# Designing a minibinder for a Treponema cofactor biosynthesis protein

Our target was the dinitrogenase iron-molybdenum cofactor biosynthesis domain-containing protein from Treponema sp.

Target sequence: MADKLVGFASLDGLAVDEHFGHAQYWQIYNFAGDAEFVETRKMPPVCGGSCSENFEPAYQLLKDCKALFVAKIGQSAAAYMLGKGLKVFEAAGSIDRLALAIKEQGLV

Starting binder: GEEEFERFKKLSGDEQWDALRERLRRENPELEILAAHIVYEILFGASGEEIRAYFRDPEAFRERARELR

In silico complex, binder last:
């Protein structure tokens, strides 16, 4: 069974609440079966107030994911990540509720 | 209309991105989770004439957004 990893930008591990450029914690879930928490990955924020537009470290951290969920993403970051083949969805709220939506809509 | 399209054309790329995401949220709120994908396809995949049509016919925009789901 191949992994179907999804990264959620979430500080508290309960809700997606971070813009892509400010995300420091990514909660990784596997959707190959029921949604199962895998691990938390940490990175420095891409944009800590002055954006360098260097998105490659975020891609390298997350490239094994099929999709990312963030509260908001700008054009440059979205173009970079989508251009690399990762799906990026904008949604805020409970990871549990989003996991249901992912399964219901076949997003991954 | 034409005036709205002309104003849109003068926006920077980031401003166009934000404007279309805001429009999608307003006109197709059920598609908000897909906003980055849909707006990406419109900005990078549609011709200027196609985008102009979305300002002349609001239903064309809503239909295109649903197509891109």
């Amino acid at each position: 069974m191949a992994d179907k990893l999804v990264g959620f930008a979430s500080l508290d591990g309960l809700a997606v609440d971070e813009h892509f450029g400010h995300a420091q914690y990514w909660q990784i879930y596997n959707f190959a079966g029921d949604a199962e928490f895998v691990e938390t990955r940490k990175m420095p924020p891409v944009c800590g107030g002055s954006c360098s537009e260097n998105f490659e470290p975020a891609y390298q951290l997350l490239k094994d994911c099929k999709a990312l969920f963030v509260a908001k993403i700008g054009q440059s970051a979205a173009a970079y990540m989508l251009g690399k083949g990762l799906k990026v969805f904008e949604a805020a709220g409970s990871i549990d509720r989003l996991a249901l939506a992912i399964k219901e809509q076949g997003l991954v | 209309g034409e005036e709205e399209f002309e104003r849109f054309k003068k926006l920077s790329g980031d401003e166009q991105w934000d404007a279309l995401r805001e429009r999608l949220r307003r006109e197709n709120p059920e598609l908000e989770i897909l906003a980055a994908h849909i707006v990406y396809e419109i900005l990078f995949g549609a011709s200027g004439e196609e985008i102009r049509a979305y300002f002349r016919d609001p239903e064309a925009f809503r239909e295109r957004a649903r197509e891109l789901r």

Every structure here was computed, as was every verdict on binding, and none was measured.

## 1. Position 19

We began with A to F at position 19, in the binder's second helix, where the alanine had no steady contact with the target. Predicted binding was reduced, and no reliable pose emerged. The contacts did not explain why, and we kept the starting sequence as the working design.

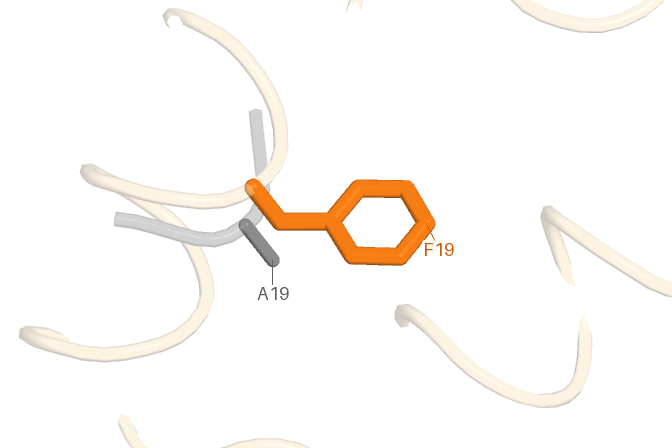
A to F at binder position 19, with no target residue near enough to draw; close-ups show old side chains in gray, new ones in orange and target residues in blue. Here and below, any dashes link polar atoms that lie close in one sampled model; some don't hold up in repeat predictions, and the text doesn't count them.

## 2. Position 36

Next came A to S at position 36, in the third helix, where alanine rested against the target's E90. Predicted binding was essentially unchanged. Serine hydrogen-bonded to the backbone of target V88, while a backbone bond to E90 passed from binder I33 to L34. This looked like an even trade, and alanine stayed.

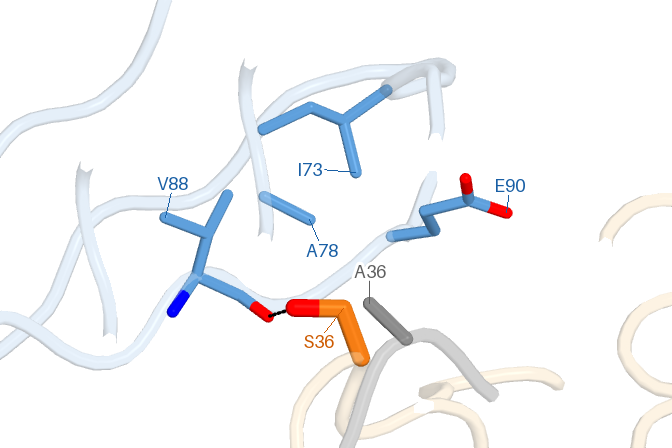
A to S at binder position 36, with target I73, A78, V88 and E90.

## 3. Position 36

At that same alanine beside target E90, we tried A to E. The variant was predicted to bind worse and could not be placed with confidence. A longer, negative side chain may have been crowded there, or repelled by E90. We set it aside.

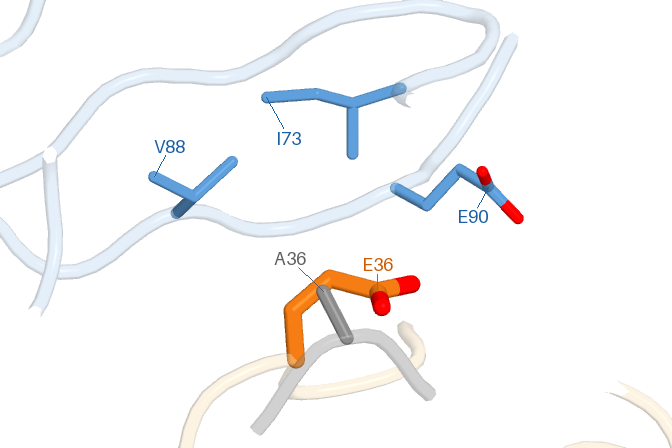
A to E at binder position 36, with target I73, V88 and E90.

## 4. Position 36

Then we tried A to P at position 36, again replacing the alanine against target E90. This was expected to hurt binding, and the pose was uncertain. Proline lacks a backbone NH and constrains the chain, which could have prevented pairing with the target's strand. Alanine remained.

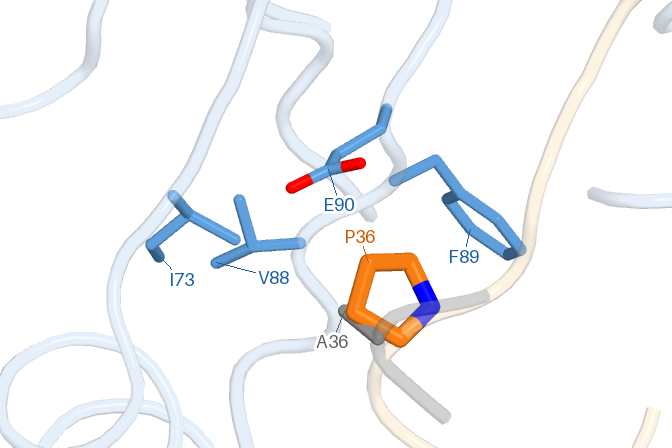
A to P at binder position 36, with target I73, V88, F89 and E90.

## 5. Position 14

D to N at position 14 removed a negative charge from the second helix, where the aspartate just grazed target Q75. Predicted binding was improved, and this became the working design.

Asparagine also only grazed Q75, so the differences lay elsewhere. Binder E32 formed a salt bridge with target R97, I33 moved from target A91 to L98, and L34 left target F89 and took over the backbone bond to E90. The resettled loop may have helped, though its link to position 14 was unclear.

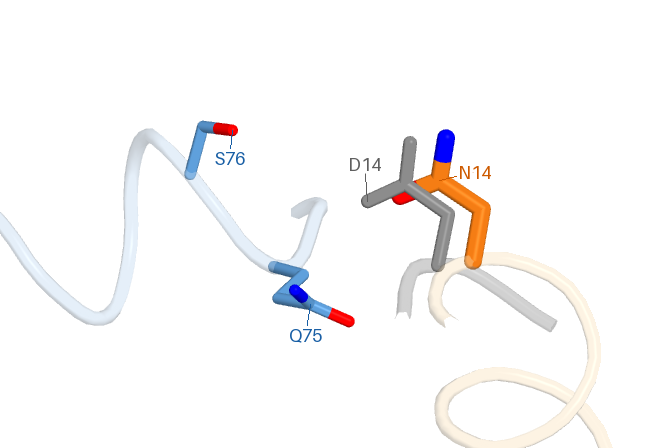
D to N at binder position 14, with target Q75 and S76.

## 6. Position 37

In the third helix, H37 lay against the target's L82, and the replacement was H to Q at position 37. The new design was predicted to bind more tightly, so we carried it forward.

Glutamine kept the L82 contact. Binder R21 gained a hydrogen bond to the backbone of target I73, and R25 exchanged its salt bridge with target E90 for a bond to that residue's backbone. Perhaps a flexible side chain let the helices settle more closely than the ring had.

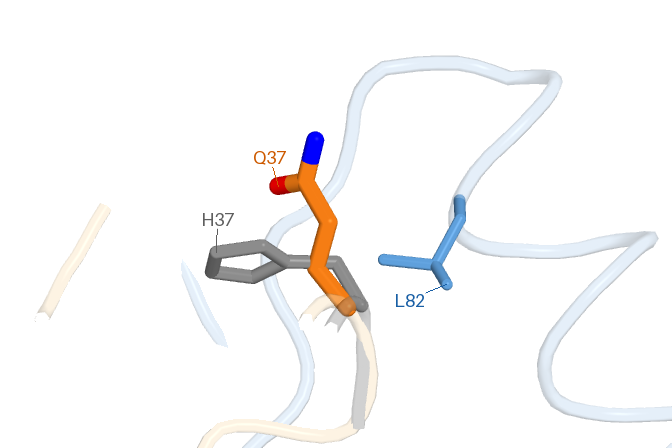
H to Q at binder position 37, with target L82.

## 7. Position 43

Farther along that helix, we made L to F at position 43, where leucine brushed target Q75. Predicted binding fell sharply. The ring did pack against Q75, but binder L68 lost touch with target L107. The added bulk may have shifted the binder, so a new contact was no guarantee of a gain. We kept leucine.

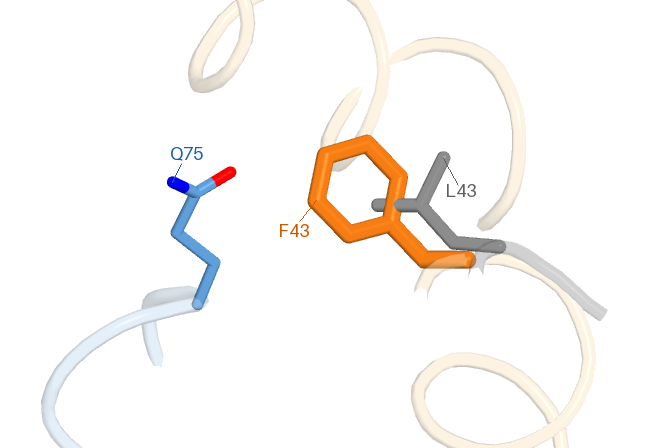
L to F at binder position 43, with target Q75.

## 8. Position 33

The binder's loop residue I33 nestled among target F69, F89, L98 and L107. Here we tried I to Y at position 33. The result was predicted to bind far worse, with no dependable pose. That hydrophobic pocket probably had little room for a large ring with a polar hydroxyl, and isoleucine stayed.

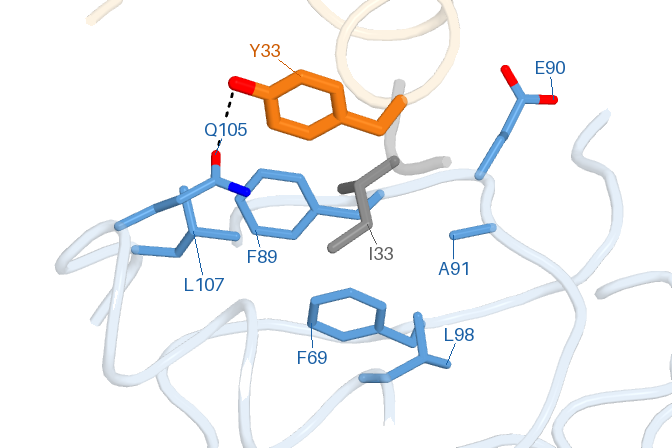
I to Y at binder position 33, with target F69, F89, E90, A91, L98, Q105 and L107.

## 9. Position 32

Next door, E to K at position 32 reversed the charge of the residue that formed a salt bridge with target R97. This was predicted to destabilize the complex greatly, and no convincing pose was found. An attraction had presumably become a repulsion. We retained glutamate.

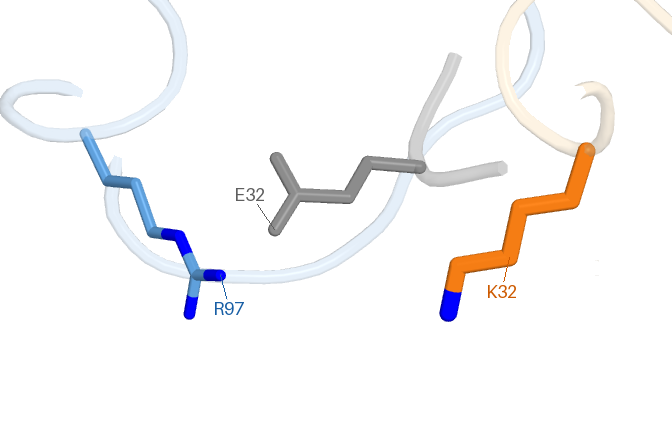
E to K at binder position 32, with the variant laid onto the earlier design's pose beside target R97.

## 10. Position 21

R21, in the second helix, packed against target K72 despite their like charges, hydrogen-bonded to the I73 backbone, and both packed and formed a salt bridge with E90. We tried R to A at position 21. Predicted binding was greatly reduced.

Alanine scarcely reached E90, and binder L68 left target L107. New salt bridges, from binder D18 to K72 and binder R25 to E90, apparently could not compensate. Arginine's reach and polar bonds seemed well worth the neighboring positive charge, so it stayed.

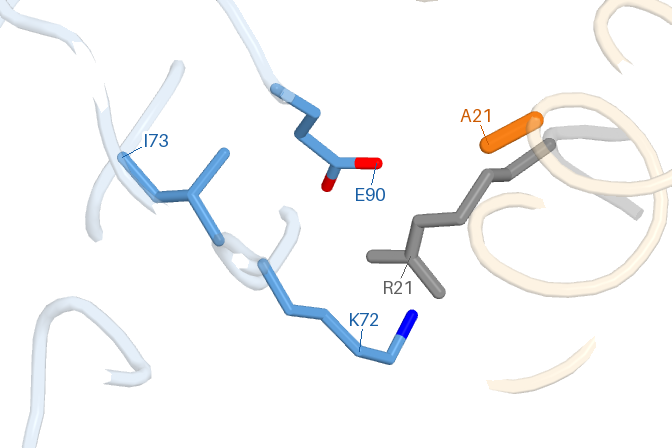
R to A at binder position 21, with target K72, I73 and E90.

## 11. Position 35

Back in the loop, A35 sat against target F89, and the replacement was A to G at position 35. The variant was predicted to bind more weakly. Glycine made only glancing contact with target V88 and F89, and binder L68 lost target L107. Removing the methyl group likely cost packing and loosened the loop, so we kept alanine.

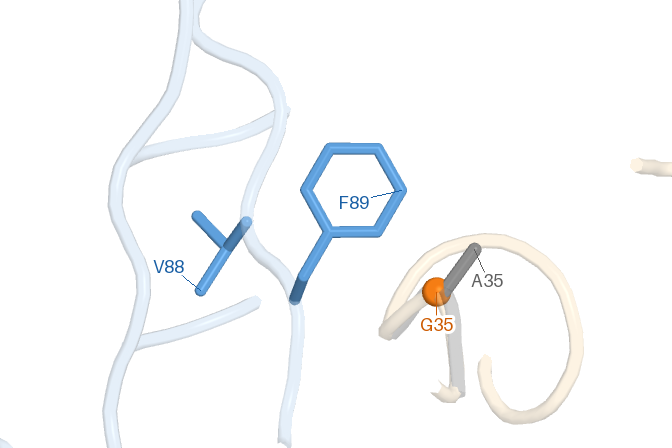
A to G at binder position 35, with target V88 and F89.

## 12. Position 44

F to Y at position 44 added a hydroxyl to a third-helix ring that packed against target Q75. This was expected to hurt binding badly.

Tyrosine hydrogen-bonded to Q75 and touched target A79. Elsewhere, binder R21 lost its packing on target K72 and E90, although binder R25 and I33 gained bonds to E90. Accommodating the hydroxyl may have pulled the binder into a poorer fit. We stayed with phenylalanine.

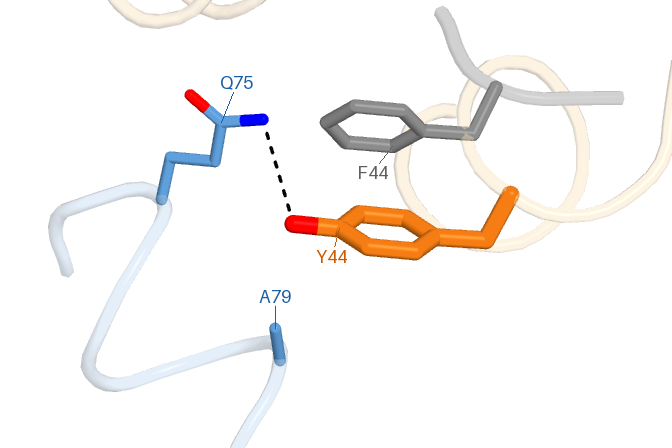
F to Y at binder position 44, with target Q75 and A79.

## 13. Position 46

We then made A to L at position 46, a loop site with no lasting target contact. The replacement was predicted to stabilize the complex, and it joined the working design. Leucine did not engage the target either, though binder E32 now packed against target R97. The contacts left the cause open; an effect on the binder's own fold was one possibility.

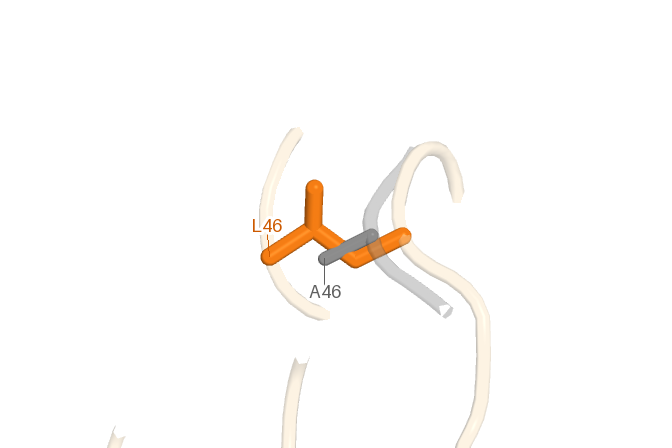
A to L at binder position 46, with no target residue near enough to draw.

## 14. Position 37

We returned to the glutamine against target L82 with Q to V at position 37. Predicted binding dropped steeply, and the pose became unreliable. Valine is hydrophobic like L82, but it is shorter than glutamine or histidine and branches close to the backbone. It may have fallen short or disturbed the helix. Glutamine remained.

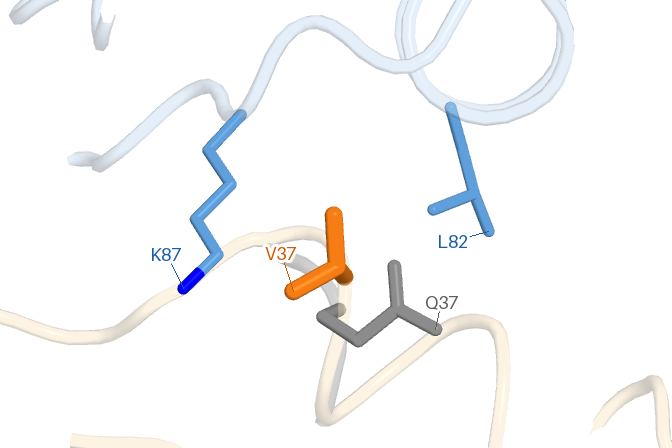
Q to V at binder position 37, with target L82 and K87.

## 15. Position 22

In the second helix, E22 formed a salt bridge with target K72. We tried E to R at position 22, and the variant was predicted to bind much more weakly. Arginine found no steady partner, and binder R21, E32 and L68 lost contacts with target I73, R97 and F89, respectively. Another positive charge near K72 and the binder's own R21 was probably repulsive. We did not keep it.

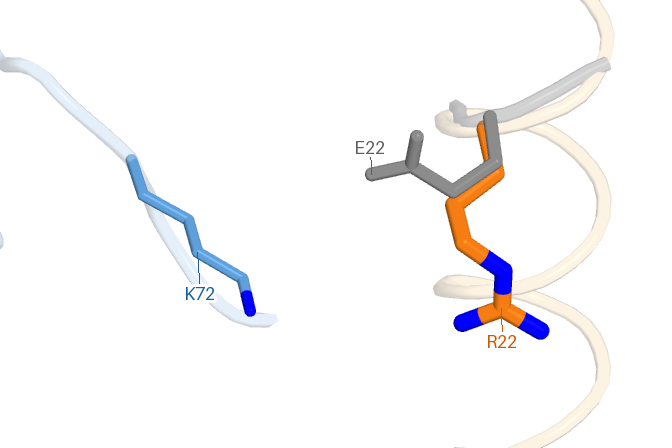
E to R at binder position 22, with target K72.

## 16. Position 32

E32 by now both packed against target R97 and formed a salt bridge with it. The replacement was E to R at position 32. Predicted binding was far poorer. Arginine only skimmed target E90, A91 and A92, while binder L68 lost target F89 and L107. As with lysine, a positive charge facing R97 seemed the likely cause, and glutamate stayed.

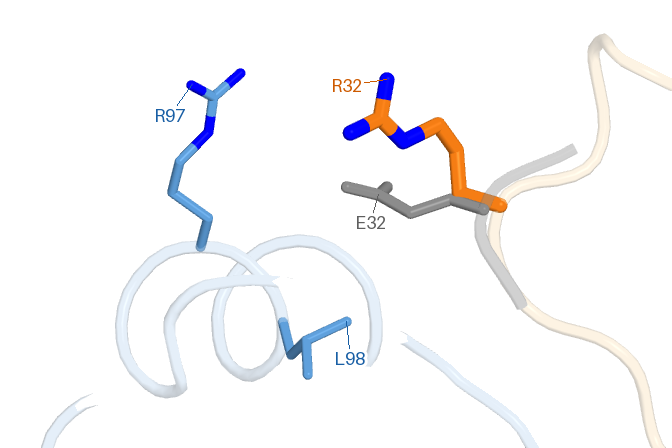
E to R at binder position 32, with target R97 and L98.

## 17. Position 68

Near the binder's C-terminus, L68 lay against target F89 and L107. We made L to E at position 68. This was predicted to bind worse, and the glutamate held no steady target contact. A charged group was presumably a poor match for that oily patch, so we kept leucine.

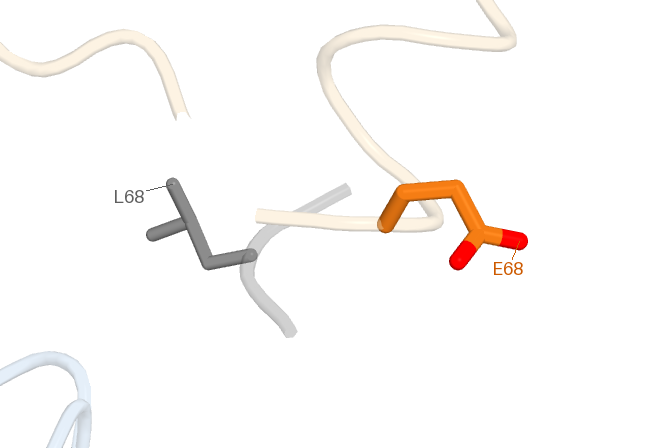
L to E at binder position 68, with the old binder laid onto the new pose and no target residue near enough to draw.

## 18. Position 22

E to D at position 22 shortened the side chain that paired with target K72 while keeping its charge. Predicted binding was about the same. Aspartate made no steady target contact, so the salt bridge itself appeared dispensable. The large predicted loss with arginine therefore more likely reflected its positive charge or bulk. The working design kept glutamate.

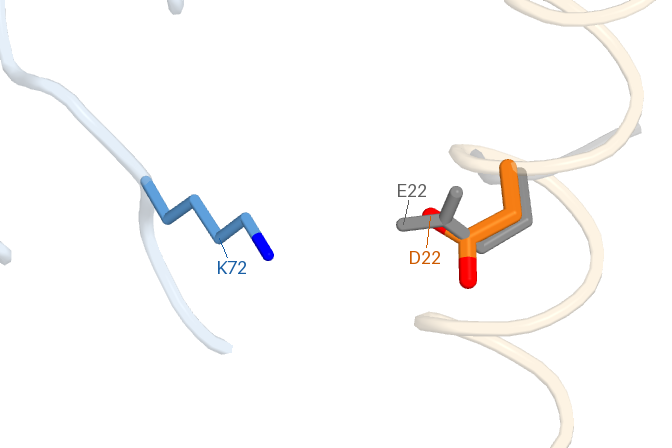
E to D at binder position 22, with target K72.

## What the predictions favored

The best design came from step 13 and carried D to N at position 14, H to Q at position 37 and A to L at position 46. It was predicted to bind far better than the start, with a confidently modelled interface.

Final binder: GEEEFERFKKLSGNEQWDALRERLRRENPELEILAAQIVYEILFGLSGEEIRAYFRDPEAFRERARELR

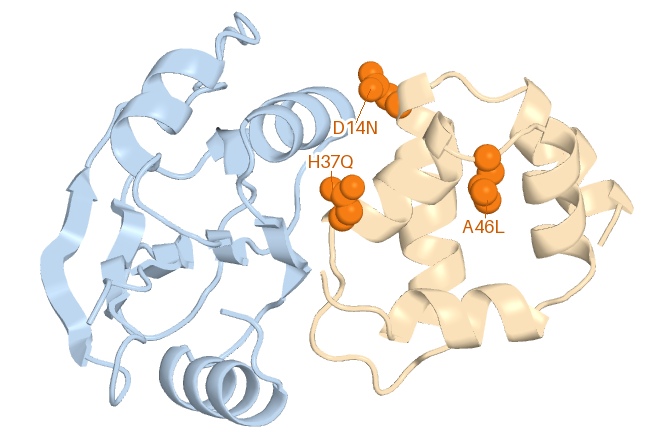
The final complex, with the target in pale blue, the binder in pale orange and the side chains that differ from the start as orange spheres.

So what did this target want? On its hydrophobic face, the predictions favored closely fitted nonpolar side chains: binder I33 against target F69, F89 and L98, A35 against F89, and L68 against F89 and L107. Binder L34 and A36 paired through their backbones with target E90 and V88, and position 36 suited a small residue, alanine or serine.

Around that face, they favored an acidic residue at binder position 32 opposite target R97, arginine at 21 reaching target I73 and E90, and either acidic residue at 22. Binder R25 added a bond to the E90 backbone. Along the target's Q75 to L82 helix, they favored glutamine at binder position 37 and phenylalanine at 44. Binder W17 and Y40 also packed there, though neither was varied. N14 and L46 were favored with little or no direct contact.

The predictions argued against positive charge at binder positions 22 and 32, larger aromatic replacements at 19, 33, 43 and 44, glutamate or proline at 36, valine at 37 and glutamate at 68. They also disfavored trimming R21 or A35. Overall, they favored preserving the fit of the whole interface over adding a contact at one spot.